The target is L-rhamnose mutarotase from Pseudomonadota.

Target sequence: MQIRAFRMSLNPGQEVEYQRRHAEIWPDLAELLKASGIRWYRIFLDREHHALFALMFLEDEHQVDCLPEQAIMQKWWEYMADLMPANADKSPVSVDLEEMFSLYPQVMP

Starting antibody Fv, numbered sequentially along each chain: VH: QVQLVQSGAEVKKPGASVKVSCKAFGYTFTSYDIHWVRQAPGQGLEWVGWILEKGGNTNYAQKFQGRVTMTRDTSISTAYMELSRLRSDDTAVYYCARDNPTTLEMDIWGQGTMVTVSS VL: DIQMTQSPSSVSASVGDRVTIACRASESIFKFLNWYQQRPGKAPQLLIYAADRLQSGVPSRFSGSGSGTDFTLTINSLQPEDFATYYCQQDVNVFWTFGGGTKLEIK

This is the structural model for those sequences.
């Protein structure tokens, strides 16, 4: 099990719309994300700083790094690009986060 | 009535360029994306590329990289495909088709534009 | 690129027959597979998307199945209008590819 964390930004005032679009996530995109090896995925909002914090738990043989090559993923990013800073390919501008502490390291028992 | 209407047939010499238009009717142009697919006489279908109509992002099949340009004019609901440095094996019917970005199916196709490249 | 291999390349059948057409992807495409019908001289028409979802207006004698790498289009009780060429096509990645086609002929 691998863990990835990253931070994105949300345009001020887009909080409700961002949440609404994810609540209505395209079913075929959700299936692709699960099939790519994402076991657990949450996005948290810091309203004061307009920051989105994402945490993913990934299968060891996941294909998450192939998602930028997936058509429905690119179309989702295009759909979401009006709510947040995006790269030229419409993927969200993001910063990888470094794990600084883990109370429960990988399972020993 | 949702439809895509393409420009008329073109005859070109090797080395020239061709620009095919695809005008959308009956739907919100920026809610769907446009693909270009070609078919040489007696042959199968070959995907050329896509343009995301809302943002204009493009993606081309590797064999067409550097020779194809896809654009759109959202004010007139029209997509364009330009193919340069034409060769005789570019002779084909060129289709535009829209896709539903949430499920990716190409549900509406244009009538096709015959492009003939001959000396 | 993801290679799509259709079999058979052609099939002869009679009105009322059941026909099965196979499509194999060179790597997993999950359920990101579409089927198109093309009658001579006409643009392709969508039949099935997401491997097994029937497009609106397509007769229920058409059905699709499969996931991963192996997919099937089935036509039950062929009608005269079903004699055409059928293409599978993957849309999982950003480089879309078609199968080589299967020509369905009368007799």
């Amino acid at each position: 099990m691998q863990i990835r964390a990253f931070r994105m930004s949300l345009n001020p005032g887009q909080e409700v719309e961002y949440q609404r679009r994810h609540a209505e996530i395209w079913p075929d995109l959700a299936e692709l994300l699960k099939a790519s090896g994402i076991r657990w995925y949450r996005i948290f909002l810091d309203r004061e700083h307009h920051a989105l914090f994402a945490l993913m738990f990934l299968e060891d043989e996941h294909q998450v790094d192939c998602l930028p090559e997936q058509a429905i993923m690119q179309k989702w990013w295009e759909y979401m690009a009006d709510l947040m800073p995006a790269n030229a390919d419409k993927s969200p501008v993001s910063v990888d986060l470094e794990e600084m502490f883990s109370l429960y390291p990988q399972v020993m028992p | 009535q949702v439809q895509l209407v393409q420009s008329g047939a073109e005859v070109k010499k090797p080395g020239a360029s061709v620009k095919v238009s695809c005008k959308a009717f009956g739907y919100t142009f920026t809610s769907y994306d446009i693909h270009w697919v070609r078919q040489a006489p007696g042959q199968g279908l070959e995907w050329v590329g896509w343009i995301l109509e809302k943002g204009g992002n493009t993606n081309y099949a590797q064999k067409f990289q550097g020779r194809v340009t896809m654009t759109r004019d959202t004010s007139i609901s029209t997509a364009y495909m330009e193919l340069s440095r034409l060769r005789s094996d570019d002779t084909a019917v060129y289709y535009c088709a829209r896709d539903n970005p949430t499920t990716l199916e190409m549900d509406i196709w244009g009538q096709g534009t015959m492009v003939t490249v001959s000396s | 690129d993801i290679q799509m291999t259709q079999s058979p390349s052609s099939v002869s059948a009679s009105v009322g027959d059941r026909v099965t057409i196979a499509c194999r992807a060179s790597e997993s495409i999950f359920k990101f597979l579409n089927w198109y019908q093309q009658r001579p001289g006409k643009a392709p028409q969508l039949l099935i998307y997401a491997a097994d979802r029937l497009q609106s207006g397509v007769p229920s004698r058409f059905s699709g199945s499969g996931s991963g790498t192996d997919f099937t289009l089935t036509i039950n009780s062929l009608q005269p209008e079903d004699f055409a060429t059928y293409y599978c096509q993957q849309d999982v990645n950003v480089f879309w590819t078609f199968g080589g086609g299967t020509k369905l002929e009368i007799k």

All structures here are predicted, and every binding outcome is computed from them rather than measured.

Problem: Light R53 forms a salt bridge with target D28. What does light R53->H do?

Solution: The swap is predicted to impair binding greatly, and no reliable complex emerges. Histidine is shorter and mostly neutral, so it probably cannot maintain the charge pair. The starting design remains the current lead.

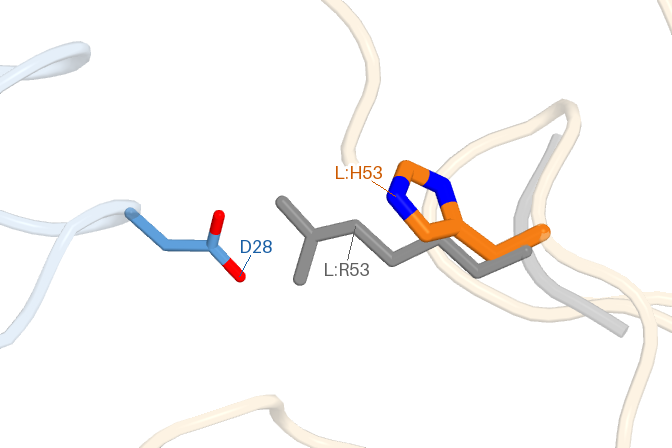
Light R53->H beside target D28, with the old side chain gray, the new one orange and the target blue. In every panel, a dashed line is a polar contact in that particular model; the discussion ignores those that don't recur across predictions.

Problem: Heavy L104, in CDR-H3, rests against target A71, I72 and K75. How does heavy L104->V fare?

Solution: Predicted binding is sharply reduced, and the antibody's placement becomes uncertain. Valine may be too short to reach this helical patch.

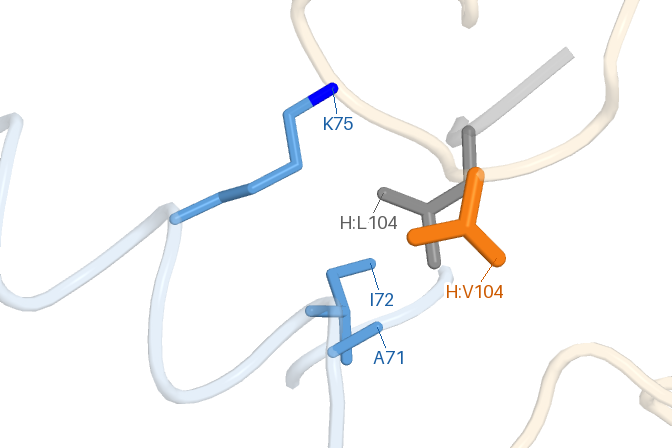
Heavy L104->V with target A71, I72 and K75.

Problem: What about heavy L104->I, at the same contact with target A71, I72 and K75?

Solution: Predicted binding is again greatly reduced, with no dependable structure. Isoleucine matches leucine in size but, like valine, branches next to the backbone, which suggests that shape matters here.

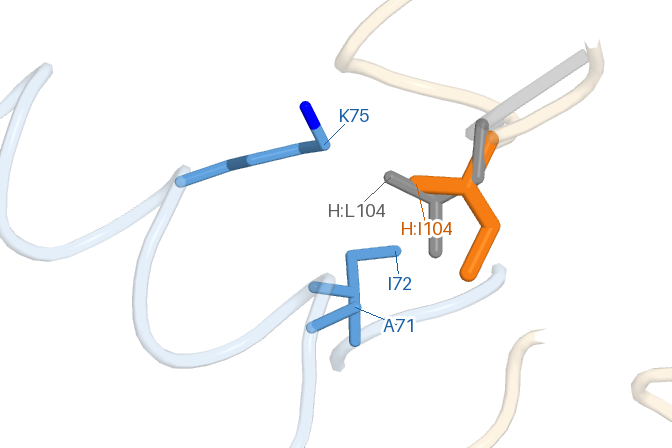
Heavy L104->I with target A71, I72 and K75.

Problem: Light F32, in CDR-L1, lies against target D28, L32 and I72. What follows from light F32->I?

Solution: This is predicted to impair binding severely, leaving the new contacts unresolved. The flat ring probably spans these residues in a way that isoleucine cannot.

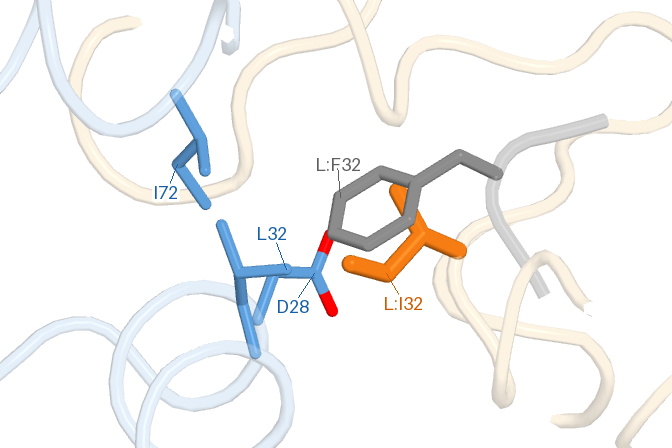
Light F32->I with target D28, L32 and I72.

Problem: Heavy D33 forms a salt bridge with target K75, which heavy H35 only grazes. What happens with heavy D33->W and H35->W together?

Solution: Predicted binding is much reduced, and no clear arrangement emerges. Loss of the charge pair or crowding by two large rings could be responsible.

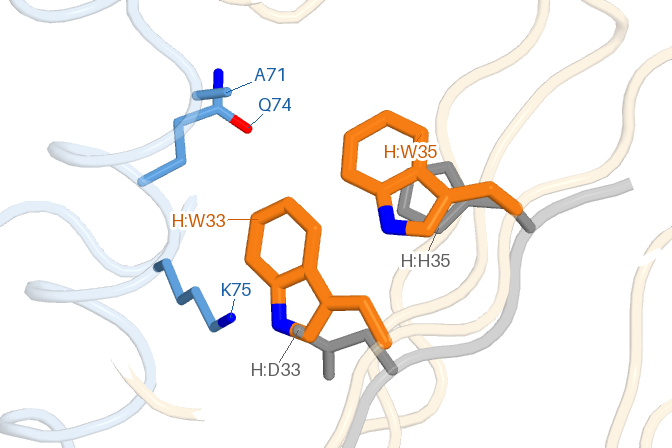
Heavy D33->W and H35->W with target A71, Q74 and K75.

Problem: Heavy G55, in CDR-H2, hydrogen-bonds through its backbone to target E78. What is the effect of heavy G55->R?

Solution: Predicted binding is reduced. The arginine lies against target E78 and A81, forming a salt bridge with the first and a hydrogen bond to the backbone of the second. These contacts do not explain the loss, though restraining a long, flexible side chain may carry a cost.

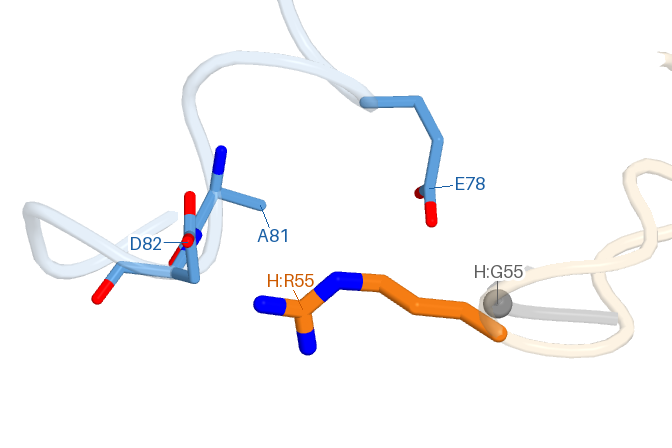
Heavy G55->R with target E78, A81 and D82.

Problem: Heavy N57 lightly brushes target E78, as heavy T103 does target D28. How does a design with heavy N57->Y and T103->H compare?

Solution: The pair is predicted to impair binding greatly and yields no trustworthy complex. There may be too little room for a ring at either site, but the two effects cannot be separated.

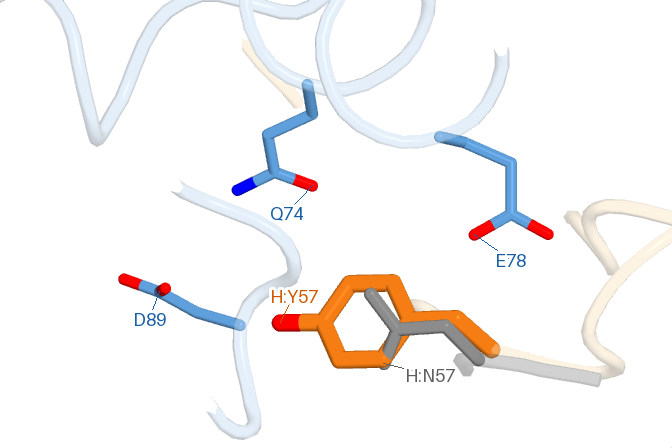
Heavy N57->Y with target Q74, E78 and D89.

Problem: Heavy N57 skims target E78, while heavy L104 meets target A71, I72 and K75. What if heavy N57->Y accompanies heavy L104->I?

Solution: Predicted binding is strongly reduced, with no settled placement. Heavy L104->I causes a large drop by itself, so this shows only that the tyrosine does not rescue it.

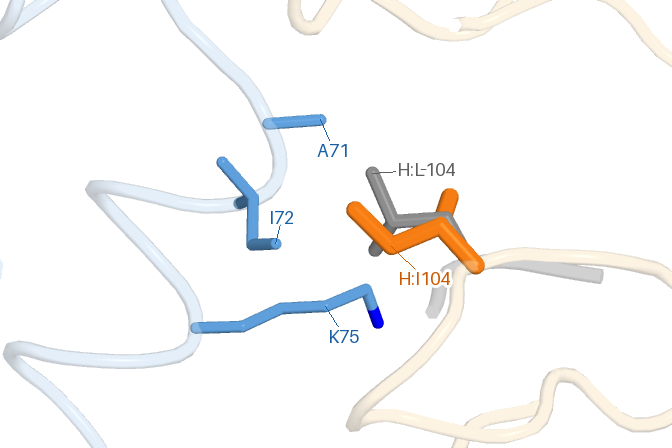
Heavy L104->I with target A71, I72 and K75.

Problem: The backbone of heavy G55 hydrogen-bonds to target E78, and heavy T102 leans on target W26. What do heavy G55->S and T102->E do together?

Solution: Predicted binding is improved, and this design becomes the current lead. The serine hydrogen-bonds to target E78, while the glutamate keeps the contact with target W26. A small hydroxyl may suit the acid, and a longer side chain may fit the ring better, but neither swap can be credited alone.

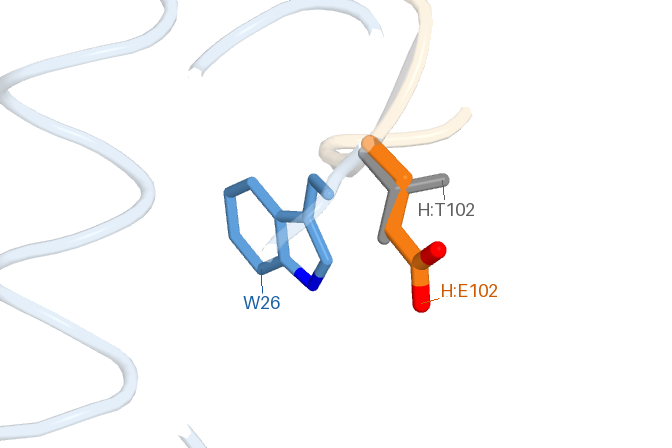
Heavy T102->E with target W26.

Problem: In the current lead, light R53 still pairs with target D28. What does light R53->Y do?

Solution: It is predicted to impair binding. The tyrosine finds no lasting contact. Light F32 gains contact with target D28, but light V94 and W96 lose their packing against target E69 and A71, respectively. As with histidine, the missing positive charge is a likely cause.

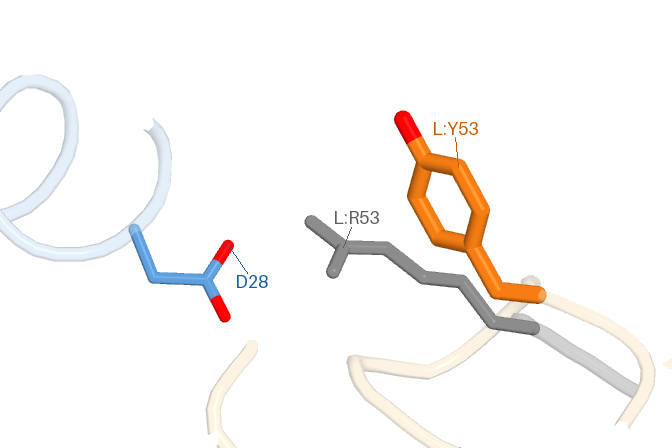
Light R53->Y with target D28.

Problem: Heavy E102 sits against target W26, a loop residue. How does heavy E102->D fare?

Solution: Predicted binding is reduced, so glutamate stays. Aspartate still touches target W26 and has the same charge, which suggests that glutamate's extra length gives a better fit.

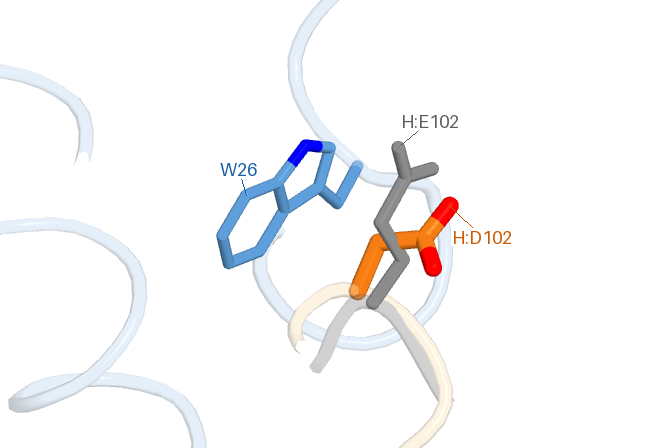
Heavy E102->D with target W26.

Problem: Light F30, in CDR-L1, covers the helical target residues L32 and A35. What comes of light F30->L?

Solution: The swap is predicted to improve binding greatly and joins the current lead. Leucine touches the same two residues. Elsewhere, heavy N57 gains a hydrogen bond to the backbone of target A88, heavy N59 gains one to target Q74, and light F32 meets target D28, while heavy L104 loses contact with target A71. The smaller nonpolar side chain may let the whole antibody settle more favorably.

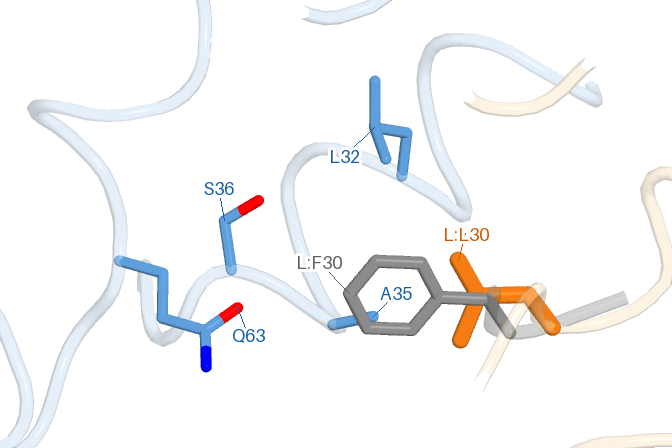
Light F30->L with target L32, A35, S36 and Q63.

Problem: Heavy P101 presses against target K75, and light F32 against target D28, L32 and I72. What happens with heavy P101->Y plus light F32->V?

Solution: Predicted binding is sharply reduced, and the complex cannot be placed reliably. Removing proline may reshape CDR-H3, and valine, like isoleucine earlier, lacks the ring of light F32. Either change could be responsible.

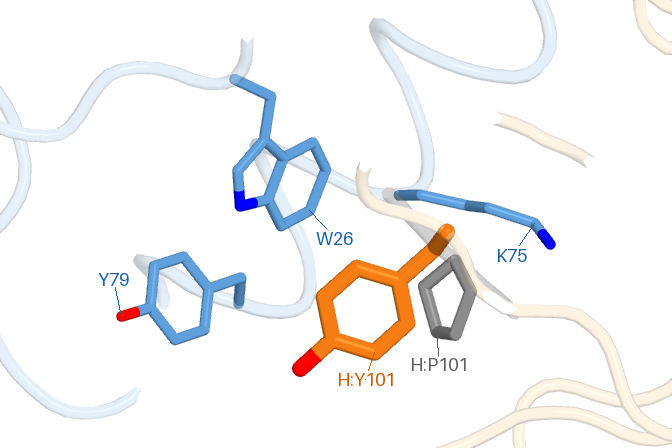
Heavy P101->Y with target W26, K75 and Y79.

Problem: Light D91, in CDR-L3, makes only glancing contact with target A71. What is the effect of light D91->V?

Solution: Predicted binding is improved, and the current lead takes on the valine. It too scarcely reaches target A71, so direct contacts do not explain the gain. One possibility is that an uncharged side chain is easier to shield from water here.

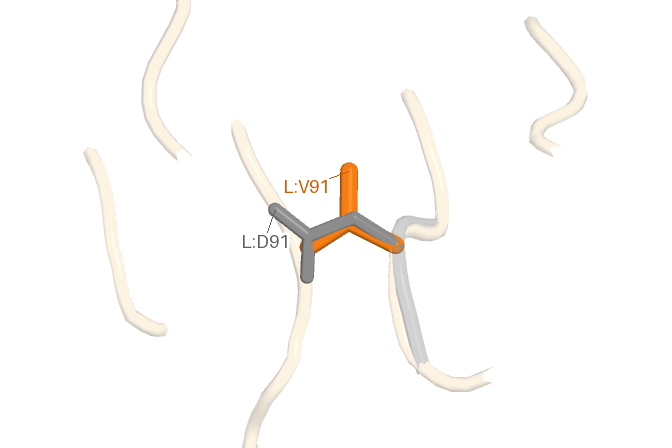
Light D91->V, with no target residue near enough to be drawn.

Problem: Heavy D33 lies against target K75 in a salt bridge, and heavy S55 hydrogen-bonds to target E78 through backbone and side chain. What do heavy D33->R and S55->K do together?

Solution: They are predicted to impair binding severely, with no credible complex, and neither is kept. Arginine probably repels target K75, while lysine may fit as poorly as the earlier arginine at heavy 55. Their separate shares are unknown.

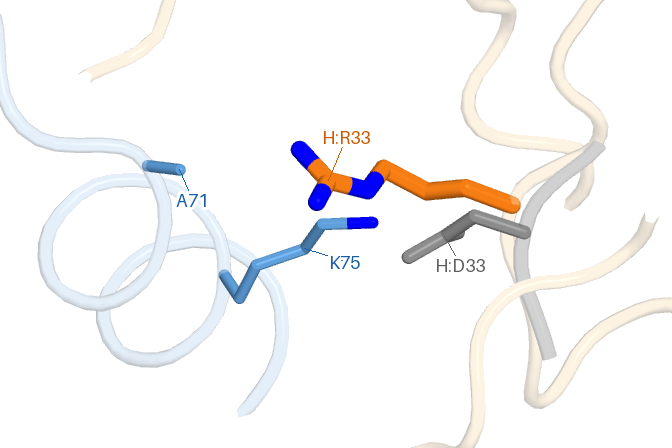
Heavy D33->R laid onto the earlier design's pose, with target A71 and K75.

The best design overall carries heavy G55->S and T102->E with light F30->L and D91->V. Its predicted binding is greatly improved over the start, and its interface is modelled with confidence.

Final sequence: VH: QVQLVQSGAEVKKPGASVKVSCKAFGYTFTSYDIHWVRQAPGQGLEWVGWILEKSGNTNYAQKFQGRVTMTRDTSISTAYMELSRLRSDDTAVYYCARDNPETLEMDIWGQGTMVTVSS VL: DIQMTQSPSSVSASVGDRVTIACRASESILKFLNWYQQRPGKAPQLLIYAADRLQSGVPSRFSGSGSGTDFTLTINSLQPEDFATYYCQQVVNVFWTFGGGTKLEIK

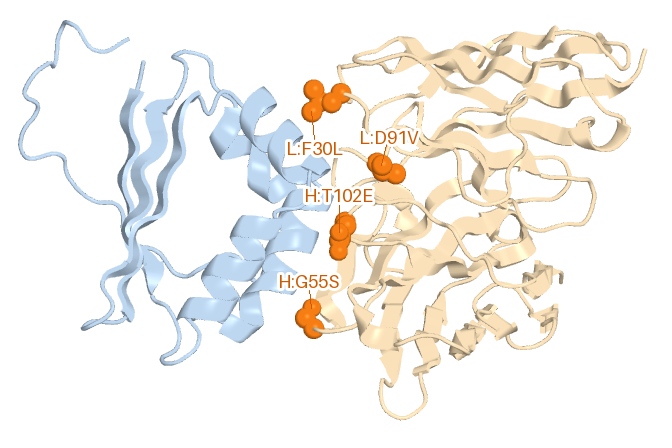
The whole final complex, with the target pale blue, the antibody pale orange and the side chains that differ from the start as orange spheres.

The predictions favor a binder that surrounds target K75 with acids at heavy 33 and 99 and with nonpolar packing from heavy W50, L52, P101 and L104. On the light chain, they favor arginine at 53 opposite target D28, an aromatic ring at 32, leucine over phenylalanine at 30 against target L32 and A35, and valine over aspartate at 91. Serine at heavy 55, beside target E78, and glutamate at heavy 102, against target W26, are favored as a pair. Hydrogen bonds further support the modelled interface: heavy N57 and N59 reach target A88 and Q74, and light V92 and V94 pair backbone to backbone with target A71 and E69.

The predictions argue against giving up the salt bridge to target D28, placing valine or isoleucine at heavy 104, shortening heavy E102, or putting a long basic side chain at heavy 55. Bulky replacements at heavy 33, 35, 57, 101 and 103 also look unfavorable, though that evidence comes only from paired swaps.